The antibody Fv described here covered a largely loop-built surface of an L,D-transpeptidase from Cyanophyceae, where aromatic and proline side chains lay among charged and polar ones. All structures and binding outcomes came from computational prediction, and none was tested experimentally.

Target sequence (possibly a single domain): MNSHKKKLNELYIKLNEKIHLVIKLSDRRVYLYQDDQLKTSYPIAIGREGWETPTGTHKVIQKIPNPSWENPFTEEIIPPGPENPLGERWIGFWTDGKNYIGFHGTPNAETVGQAISHGCVIMFDQDLQALFEKVRIGTIVVVEP

Starting design: VH: EVQLVESGGGLVQPGGSLRLSCAASGFTSIMYGMHWVRQAPGKGLEWVASINTIMGSTSYADSVKGRFTISADTSKNTAYLQMNSLRAEDTAVYYCAREVLYPLGYWGQGTLVTVSS VL: DIQMTQSPSSLSASVGDRVTITCRASQSILFALAWYQQKPGKAPKLLIYSASTLLSGVPSRFSGSRSGTDFTLTISSLQPEDFATYYCQQGYSIPFTFGQGTKVEIK

Numbering is sequential along each chain. Binder residues are marked VH or VL, and unmarked residues belong to the target. At the start, CDR-H2 lay against Gly50, Trp51, Pro54 and Trp94, while CDR-H3 reached Arg48, His118, Trp69, Pro72 and Phe73. The VL loops covered Arg48, Glu49 and the stretch from Asn108 to Ile116, with framework contacts to Phe73 and Glu110. Each round was built on, and compared with, the best design so far, termed the working design.

In round 1, VH Ile54Val/Met55Phe was predicted to be advantageous. Within CDR-H2, VH Val54 kept the contact with Asn99 and added Trp51. VH Met55 had rested on Pro54 and Trp94, and the phenylalanine also reached Trp51 and Ile101. A flat ring plausibly suited this hydrophobic patch better than a flexible chain, although the two substitutions were not tested separately. Both entered the working design.

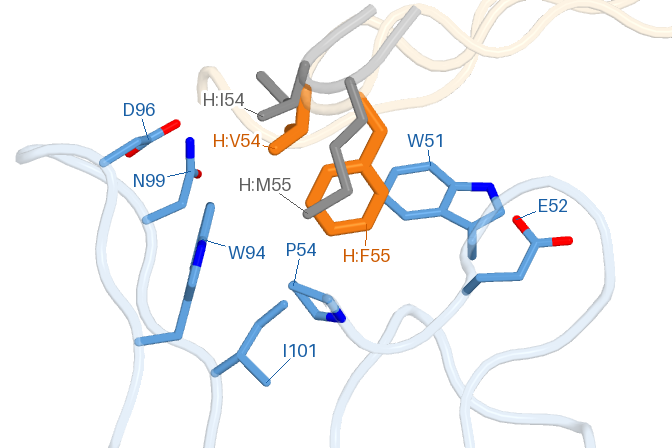
VH Ile54Val/Met55Phe near Trp51, Pro54, Trp94, Asn99 and Ile101, with old side chains in gray, new ones in orange and target residues in blue. The close-ups each come from a single predicted structure, whose polar contacts are dashed; the text follows the consensus of the predictions, so the two can differ.

VL Ala32Leu, in round 2, was expected to enhance affinity. The CDR-L1 alanine had made no stable contact, whereas leucine packed against Ile116. The longer aliphatic side chain probably bridged a gap and buried more nonpolar surface. It was carried forward.

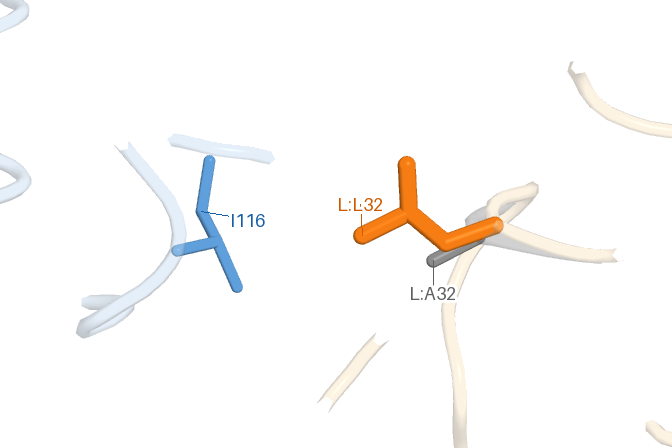
VL Ala32Leu beside Ile116.

Round 3 introduced VH Tyr32Gln/Phe55Val/Tyr102Met, and the modelled interface deteriorated. VH Val55 lost the whole hydrophobic patch and only grazed Gly50. In CDR-H3, VH Met102 brushed Arg48, Ile116 and His118, where tyrosine had packed on His118. VH position 32 stayed marginal, while VH Met31 lost Trp51 and Asn99. Reduced packing was the likely cost, but no one substitution could be blamed, and none was kept.

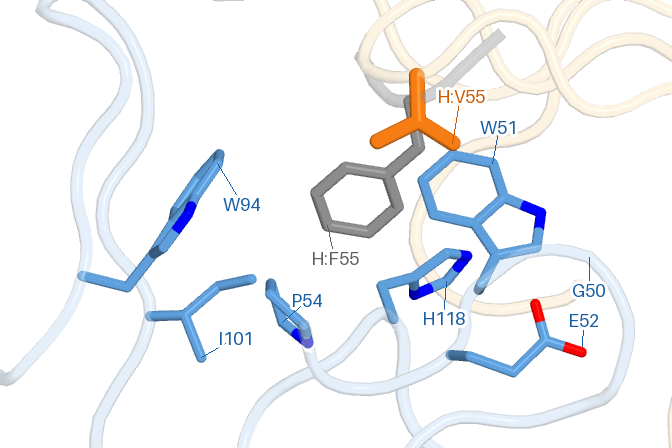
VH Phe55Val with Gly50, Trp51, Pro54, Trp94 and Ile101.

For VH Asn52Asp/Ser57Thr, in round 4, a large reduction in affinity was predicted. VH Asn52 had hydrogen-bonded to the Gly50 backbone; aspartate still packed on Trp51 but lost that bond. VH Thr57 touched Gly50 as serine had, and VH Met31 lost Trp51. Aspartate lacks the amide hydrogen-bond donor and would bring negative charge near Glu49 and Glu52, making it the likelier, though unproven, cause. The pair was discarded.

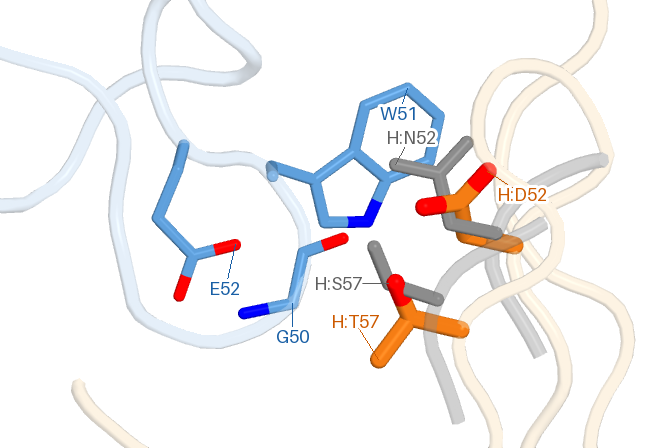
VH Asn52Asp/Ser57Thr beside Gly50, Trp51 and Glu52.

Round 5 combined VH Leu101Ile with VL Phe31Leu and was expected to hurt binding. VH Ile101 preserved the leucine's packing on Trp69, Pro72 and Phe73 and its backbone hydrogen bond to His118. In CDR-L1, VL Leu31 kept Asn108 but lost Thr111. The smaller side chain may have covered less surface there, although altered branching at VH position 101 could also have contributed. Neither was retained.

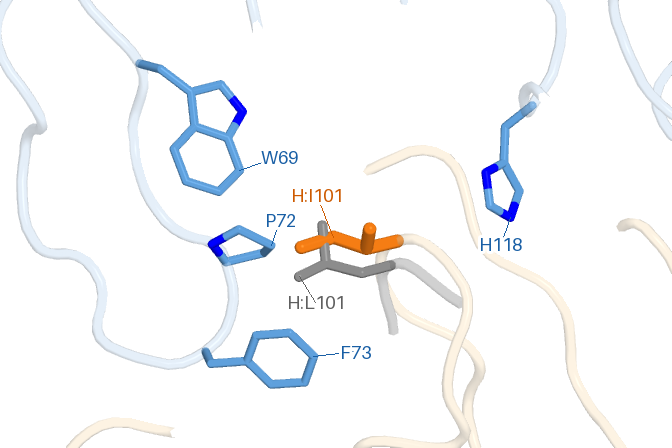
VH Leu101Ile among Trp69, Pro72, Phe73 and His118.

VH Phe55Leu/Ser57Arg was predicted to be tolerated in round 6, with no clear gain. VH Leu55 held Trp51 and Pro54 but fell short of Trp94 and Ile101. VH Arg57 kept the Gly50 contact and added a salt bridge to Glu52. The new charge pair may have offset the lost packing. The working design was unchanged.

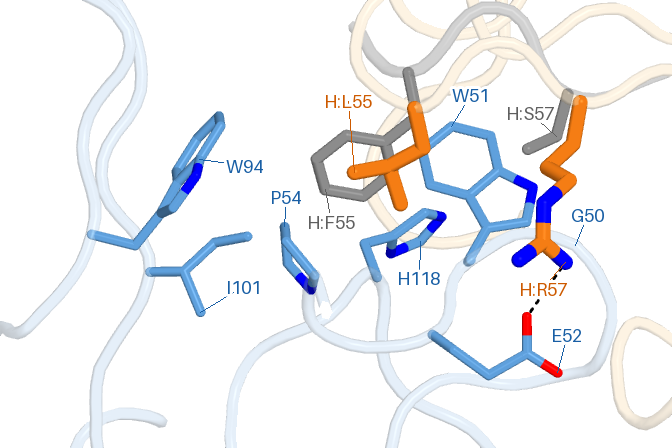
VH Phe55Leu/Ser57Arg with Gly50, Trp51, Glu52, Pro54, Trp94 and Ile101.

In round 7, VH Leu101Phe with VL Leu30Phe was predicted to be damaging. VH Phe101 kept Trp69, Pro72 and the backbone hydrogen bond, but exchanged packing on Phe73 for His118. In CDR-L1, VL Phe30 kept Glu110 and Gln114 and lost Ile116. Either rigid ring may have fitted less well than leucine, and both were rejected.

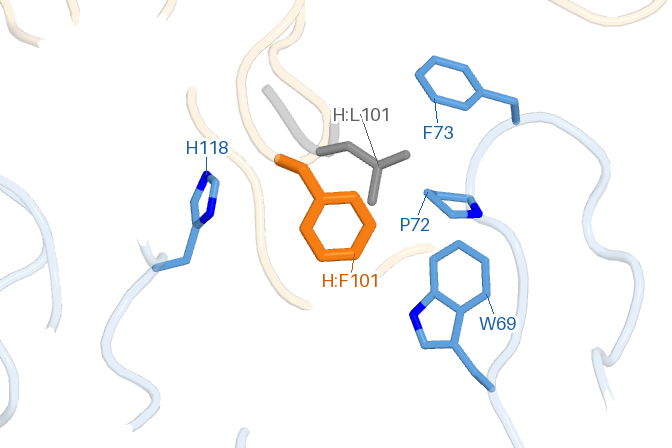
VH Leu101Phe near Trp69, Pro72, Phe73 and His118.

With VH Glu99Val and VL Leu55Ile in round 8, the modelled interface deteriorated sharply. VH Glu99, in CDR-H3, had formed a salt bridge with Arg48 and a hydrogen bond with His118; valine could make neither. VL Ile55, in CDR-L2, still packed on Phe73. Elsewhere, VL Phe96 lost Arg48 and VH Met31 lost Trp51, while VH Tyr106 gained contacts with Pro72 and Phe73 and the VL Gly91 backbone bonded to Arg48. Removal of the carboxylate seemed the main cause, and the pair was dropped.

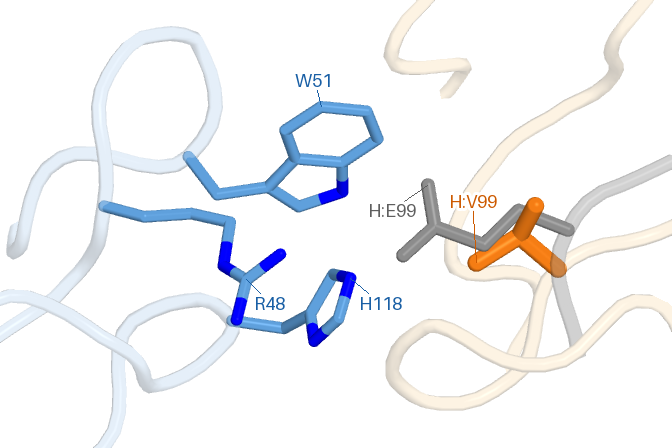
VH Glu99Val with Arg48, Trp51 and His118.

VH Tyr102Arg, in round 9, left predicted affinity essentially unchanged. Arginine kept the packing on His118, extended it to Arg48 and Ile116, and hydrogen-bonded to the Ile116 backbone, while VH Tyr106 packed on Phe73. However, the new positive charge lay close to Arg48, and VH Leu101 lost its backbone bond to His118. Gains and penalties apparently cancelled, so the tyrosine stayed.

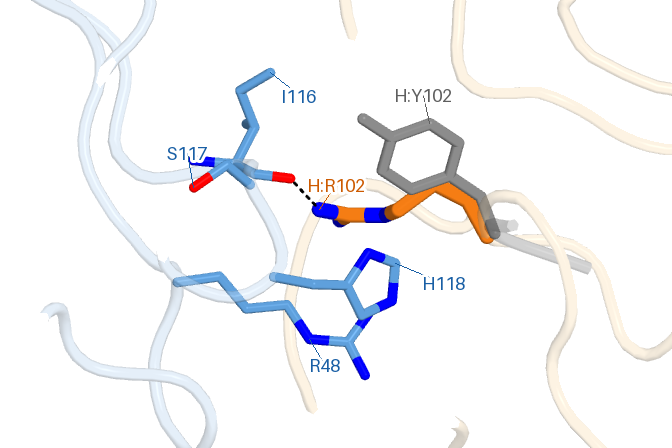
VH Tyr102Arg near Arg48, Ile116, Ser117 and His118.

Round 10 tested VH Glu99Ser, which was expected to reduce affinity severely. Serine, short and uncharged, engaged neither Arg48 nor His118. Its neighbours also shifted: VH Val100 lost Phe73, and VH Leu101 lost Pro72 and its backbone bond, packing on His118 instead. New hydrogen bonds from VL Tyr49 to Asn71 and VL Gly91 to Arg48 did not compensate. This single substitution isolated the importance of the glutamate, which may also have held CDR-H3 in position. It was not adopted.

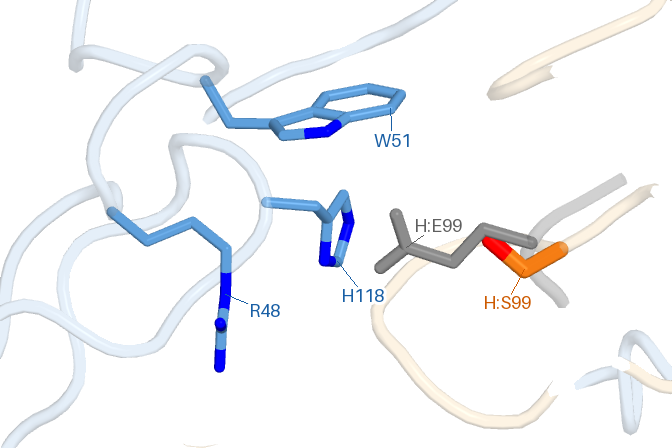
VH Glu99Ser with Arg48, Trp51 and His118.

VH Tyr106Leu together with VL Leu55Ile/Tyr92Leu was predicted to be damaging in round 11. VH Leu106 lost the tyrosine's faint contact with Pro72 and Phe73, and this time VL Ile55 did not reach Phe73. In CDR-L3, VL Leu92 kept Ile116 but gave up both packing and hydrogen bonding with Gln114. Losses at two separate sites could have added up, and all three substitutions were set aside.

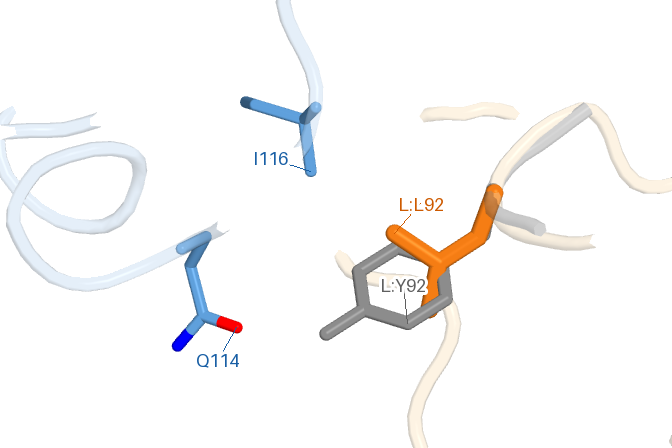
VL Tyr92Leu beside Gln114 and Ile116.

In round 12, VH Asn52Tyr/Tyr102Phe was expected to hurt binding badly. The complex could not be modelled reliably, so the fate of the earlier contacts with Gly50, Trp51 and His118 was unknown. A bulky ring in place of the compact VH Asn52 seemed more disruptive than removal of a hydroxyl at VH position 102, but this remained conjecture. Neither was kept.

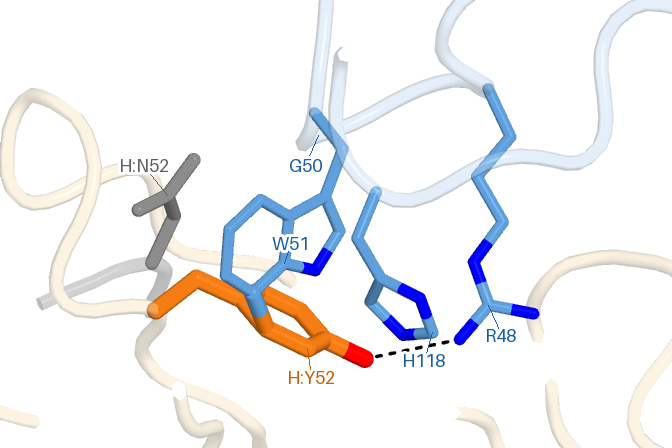
VH Asn52Tyr with Arg48, Gly50, Trp51 and His118.

Round 13 introduced VH Ser57Gly/Tyr102Trp/Pro103Ala, and the modelled interface improved. VH Trp102 kept the packing on His118 and added a hydrogen bond to the Ile116 backbone. VH Gly57 only skimmed Gly50, and VH Ala103 lost the proline's contact with Phe73. VL Ile94 gained packing on Glu49, whereas VH Leu101 lost its backbone bond to His118. The indole may have supplied the bond seen with arginine without the charge repulsion, although altered loop flexibility could also have mattered. All three joined the working design.

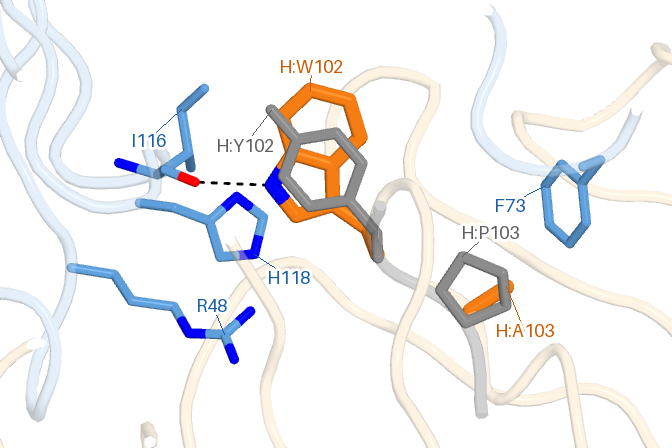
VH Tyr102Trp/Pro103Ala near Arg48, Phe73, Ile116 and His118.

VH Leu101Met with VL Tyr92Phe, in round 14, was predicted to be tolerated without benefit. Methionine reproduced the packing on Trp69, Pro72 and Phe73. VL Phe92 still packed on Gln114 and Ile116 but lacked the hydrogen bond to Gln114, and VL Leu30 lost contact with that residue. The bond therefore seemed dispensable while a ring remained. The working design stood.

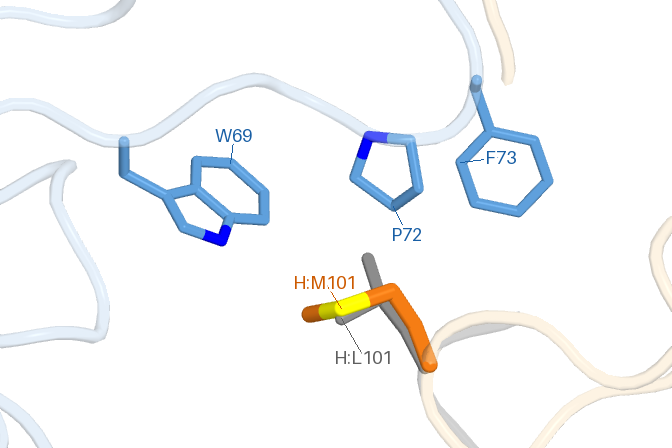
VH Leu101Met against Trp69, Pro72 and Phe73.

For round 15, VH Met31Arg/Val100Trp/Leu101Tyr was expected to reduce affinity. In CDR-H1, VH Arg31 hydrogen-bonded to Asn99, where methionine no longer made steady contact; VH Thr28 also gained Glu75, and VH Tyr32 gained Pro72. In CDR-H3, however, VH Trp100 traded Pro72 for Asn71 while keeping Phe73, and VH Tyr101 retained only Trp69. The two large rings probably fitted poorly around Pro72 and Phe73, outweighing the peripheral gains. The set was rejected.

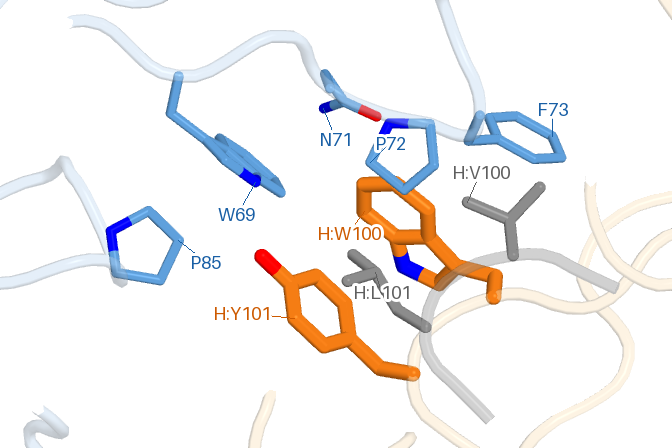
VH Val100Trp/Leu101Tyr with Trp69, Asn71, Pro72, Phe73 and Pro85.

VL Leu30Phe, made alone in round 16, was expected to hurt binding. Leucine had packed on Glu110, Thr111 and Gln114, and phenylalanine lost Thr111. VL Tyr92 also lost its packing on Gln114, as did VL Ile94 on Glu49. The ring apparently disturbed the fit of both VL loops and may have contributed to the round 7 result. Leucine was retained.

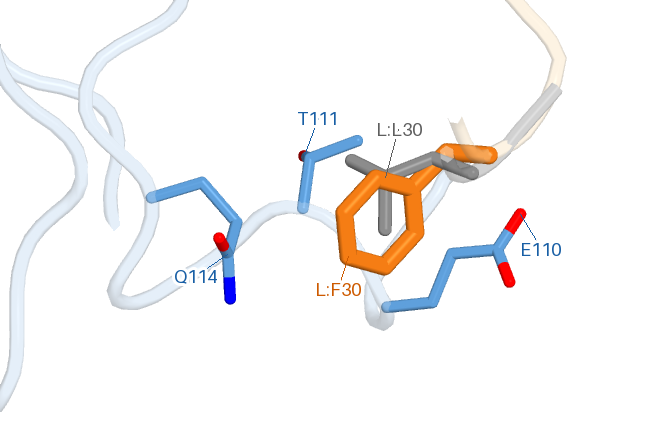
VL Leu30Phe beside Glu110, Thr111 and Gln114.

In round 17, VL Tyr92His was predicted to be neutral. Histidine kept the hydrogen bond to Gln114 and the packing on Ile116, but no longer packed on Gln114. Together with round 14, this suggested that either kind of contact with Gln114 could suffice. The substitution was not carried forward.

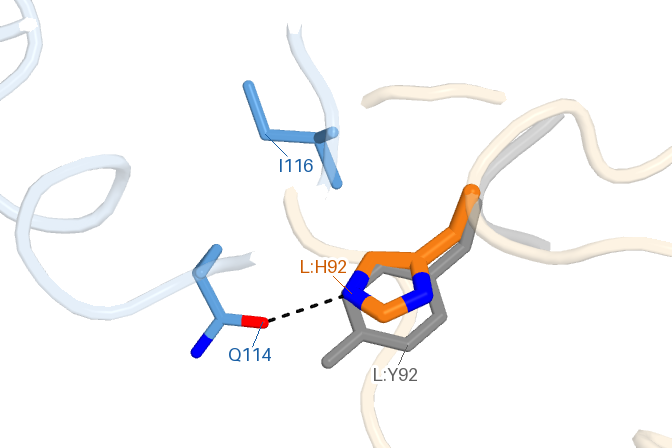
VL Tyr92His beside Gln114 and Ile116.

The best design overall was that of round 13, carrying VH Ile54Val/Met55Phe/Ser57Gly/Tyr102Trp/Pro103Ala and VL Ala32Leu. Its interface was modelled with confidence, and it was predicted to bind far better than the starting design.

Final design: VH: EVQLVESGGGLVQPGGSLRLSCAASGFTSIMYGMHWVRQAPGKGLEWVASINTVFGGTSYADSVKGRFTISADTSKNTAYLQMNSLRAEDTAVYYCAREVLWALGYWGQGTLVTVSS VL: DIQMTQSPSSLSASVGDRVTITCRASQSILFLLAWYQQKPGKAPKLLIYSASTLLSGVPSRFSGSRSGTDFTLTISSLQPEDFATYYCQQGYSIPFTFGQGTKVEIK

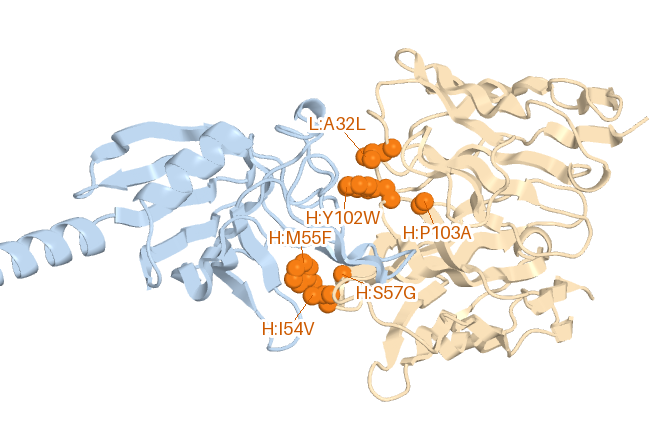
The final complex, with the target in pale blue, the binder in pale orange and side chains differing from the start as orange spheres.

The predictions favored two polar anchors: VH Glu99, paired with Arg48 and His118, and VH Asn52, bonded to the Gly50 backbone. Every variant that replaced either fared much worse, although only the glutamate was tested alone. Around them, the favored design placed aromatic rings at VH Phe55, on the Trp51, Pro54, Trp94 and Ile101 patch, and at VH Trp102, which packed on His118 and donated a hydrogen bond to the Ile116 backbone.

Moderately sized aliphatic side chains were preferred at VH Val100 and VH Leu101 against Pro72 and Phe73, at VL Leu30 against Glu110, Thr111 and Gln114, and at VL Leu32 against Ile116. VL position 92 accepted tyrosine, phenylalanine or histidine. The framework contacts of VL Leu46 and VL Tyr49 with Phe73, and the salt bridge from VL Arg66 to Glu110, were present in the best design but never probed. The predictions argued against removing either anchor or placing phenylalanine at VL position 30. Less firmly, because other substitutions accompanied them, they disfavored large rings at VH positions 100 and 101 and shrinking VH Phe55 to valine or VL Phe31 and VL Tyr92 to leucine.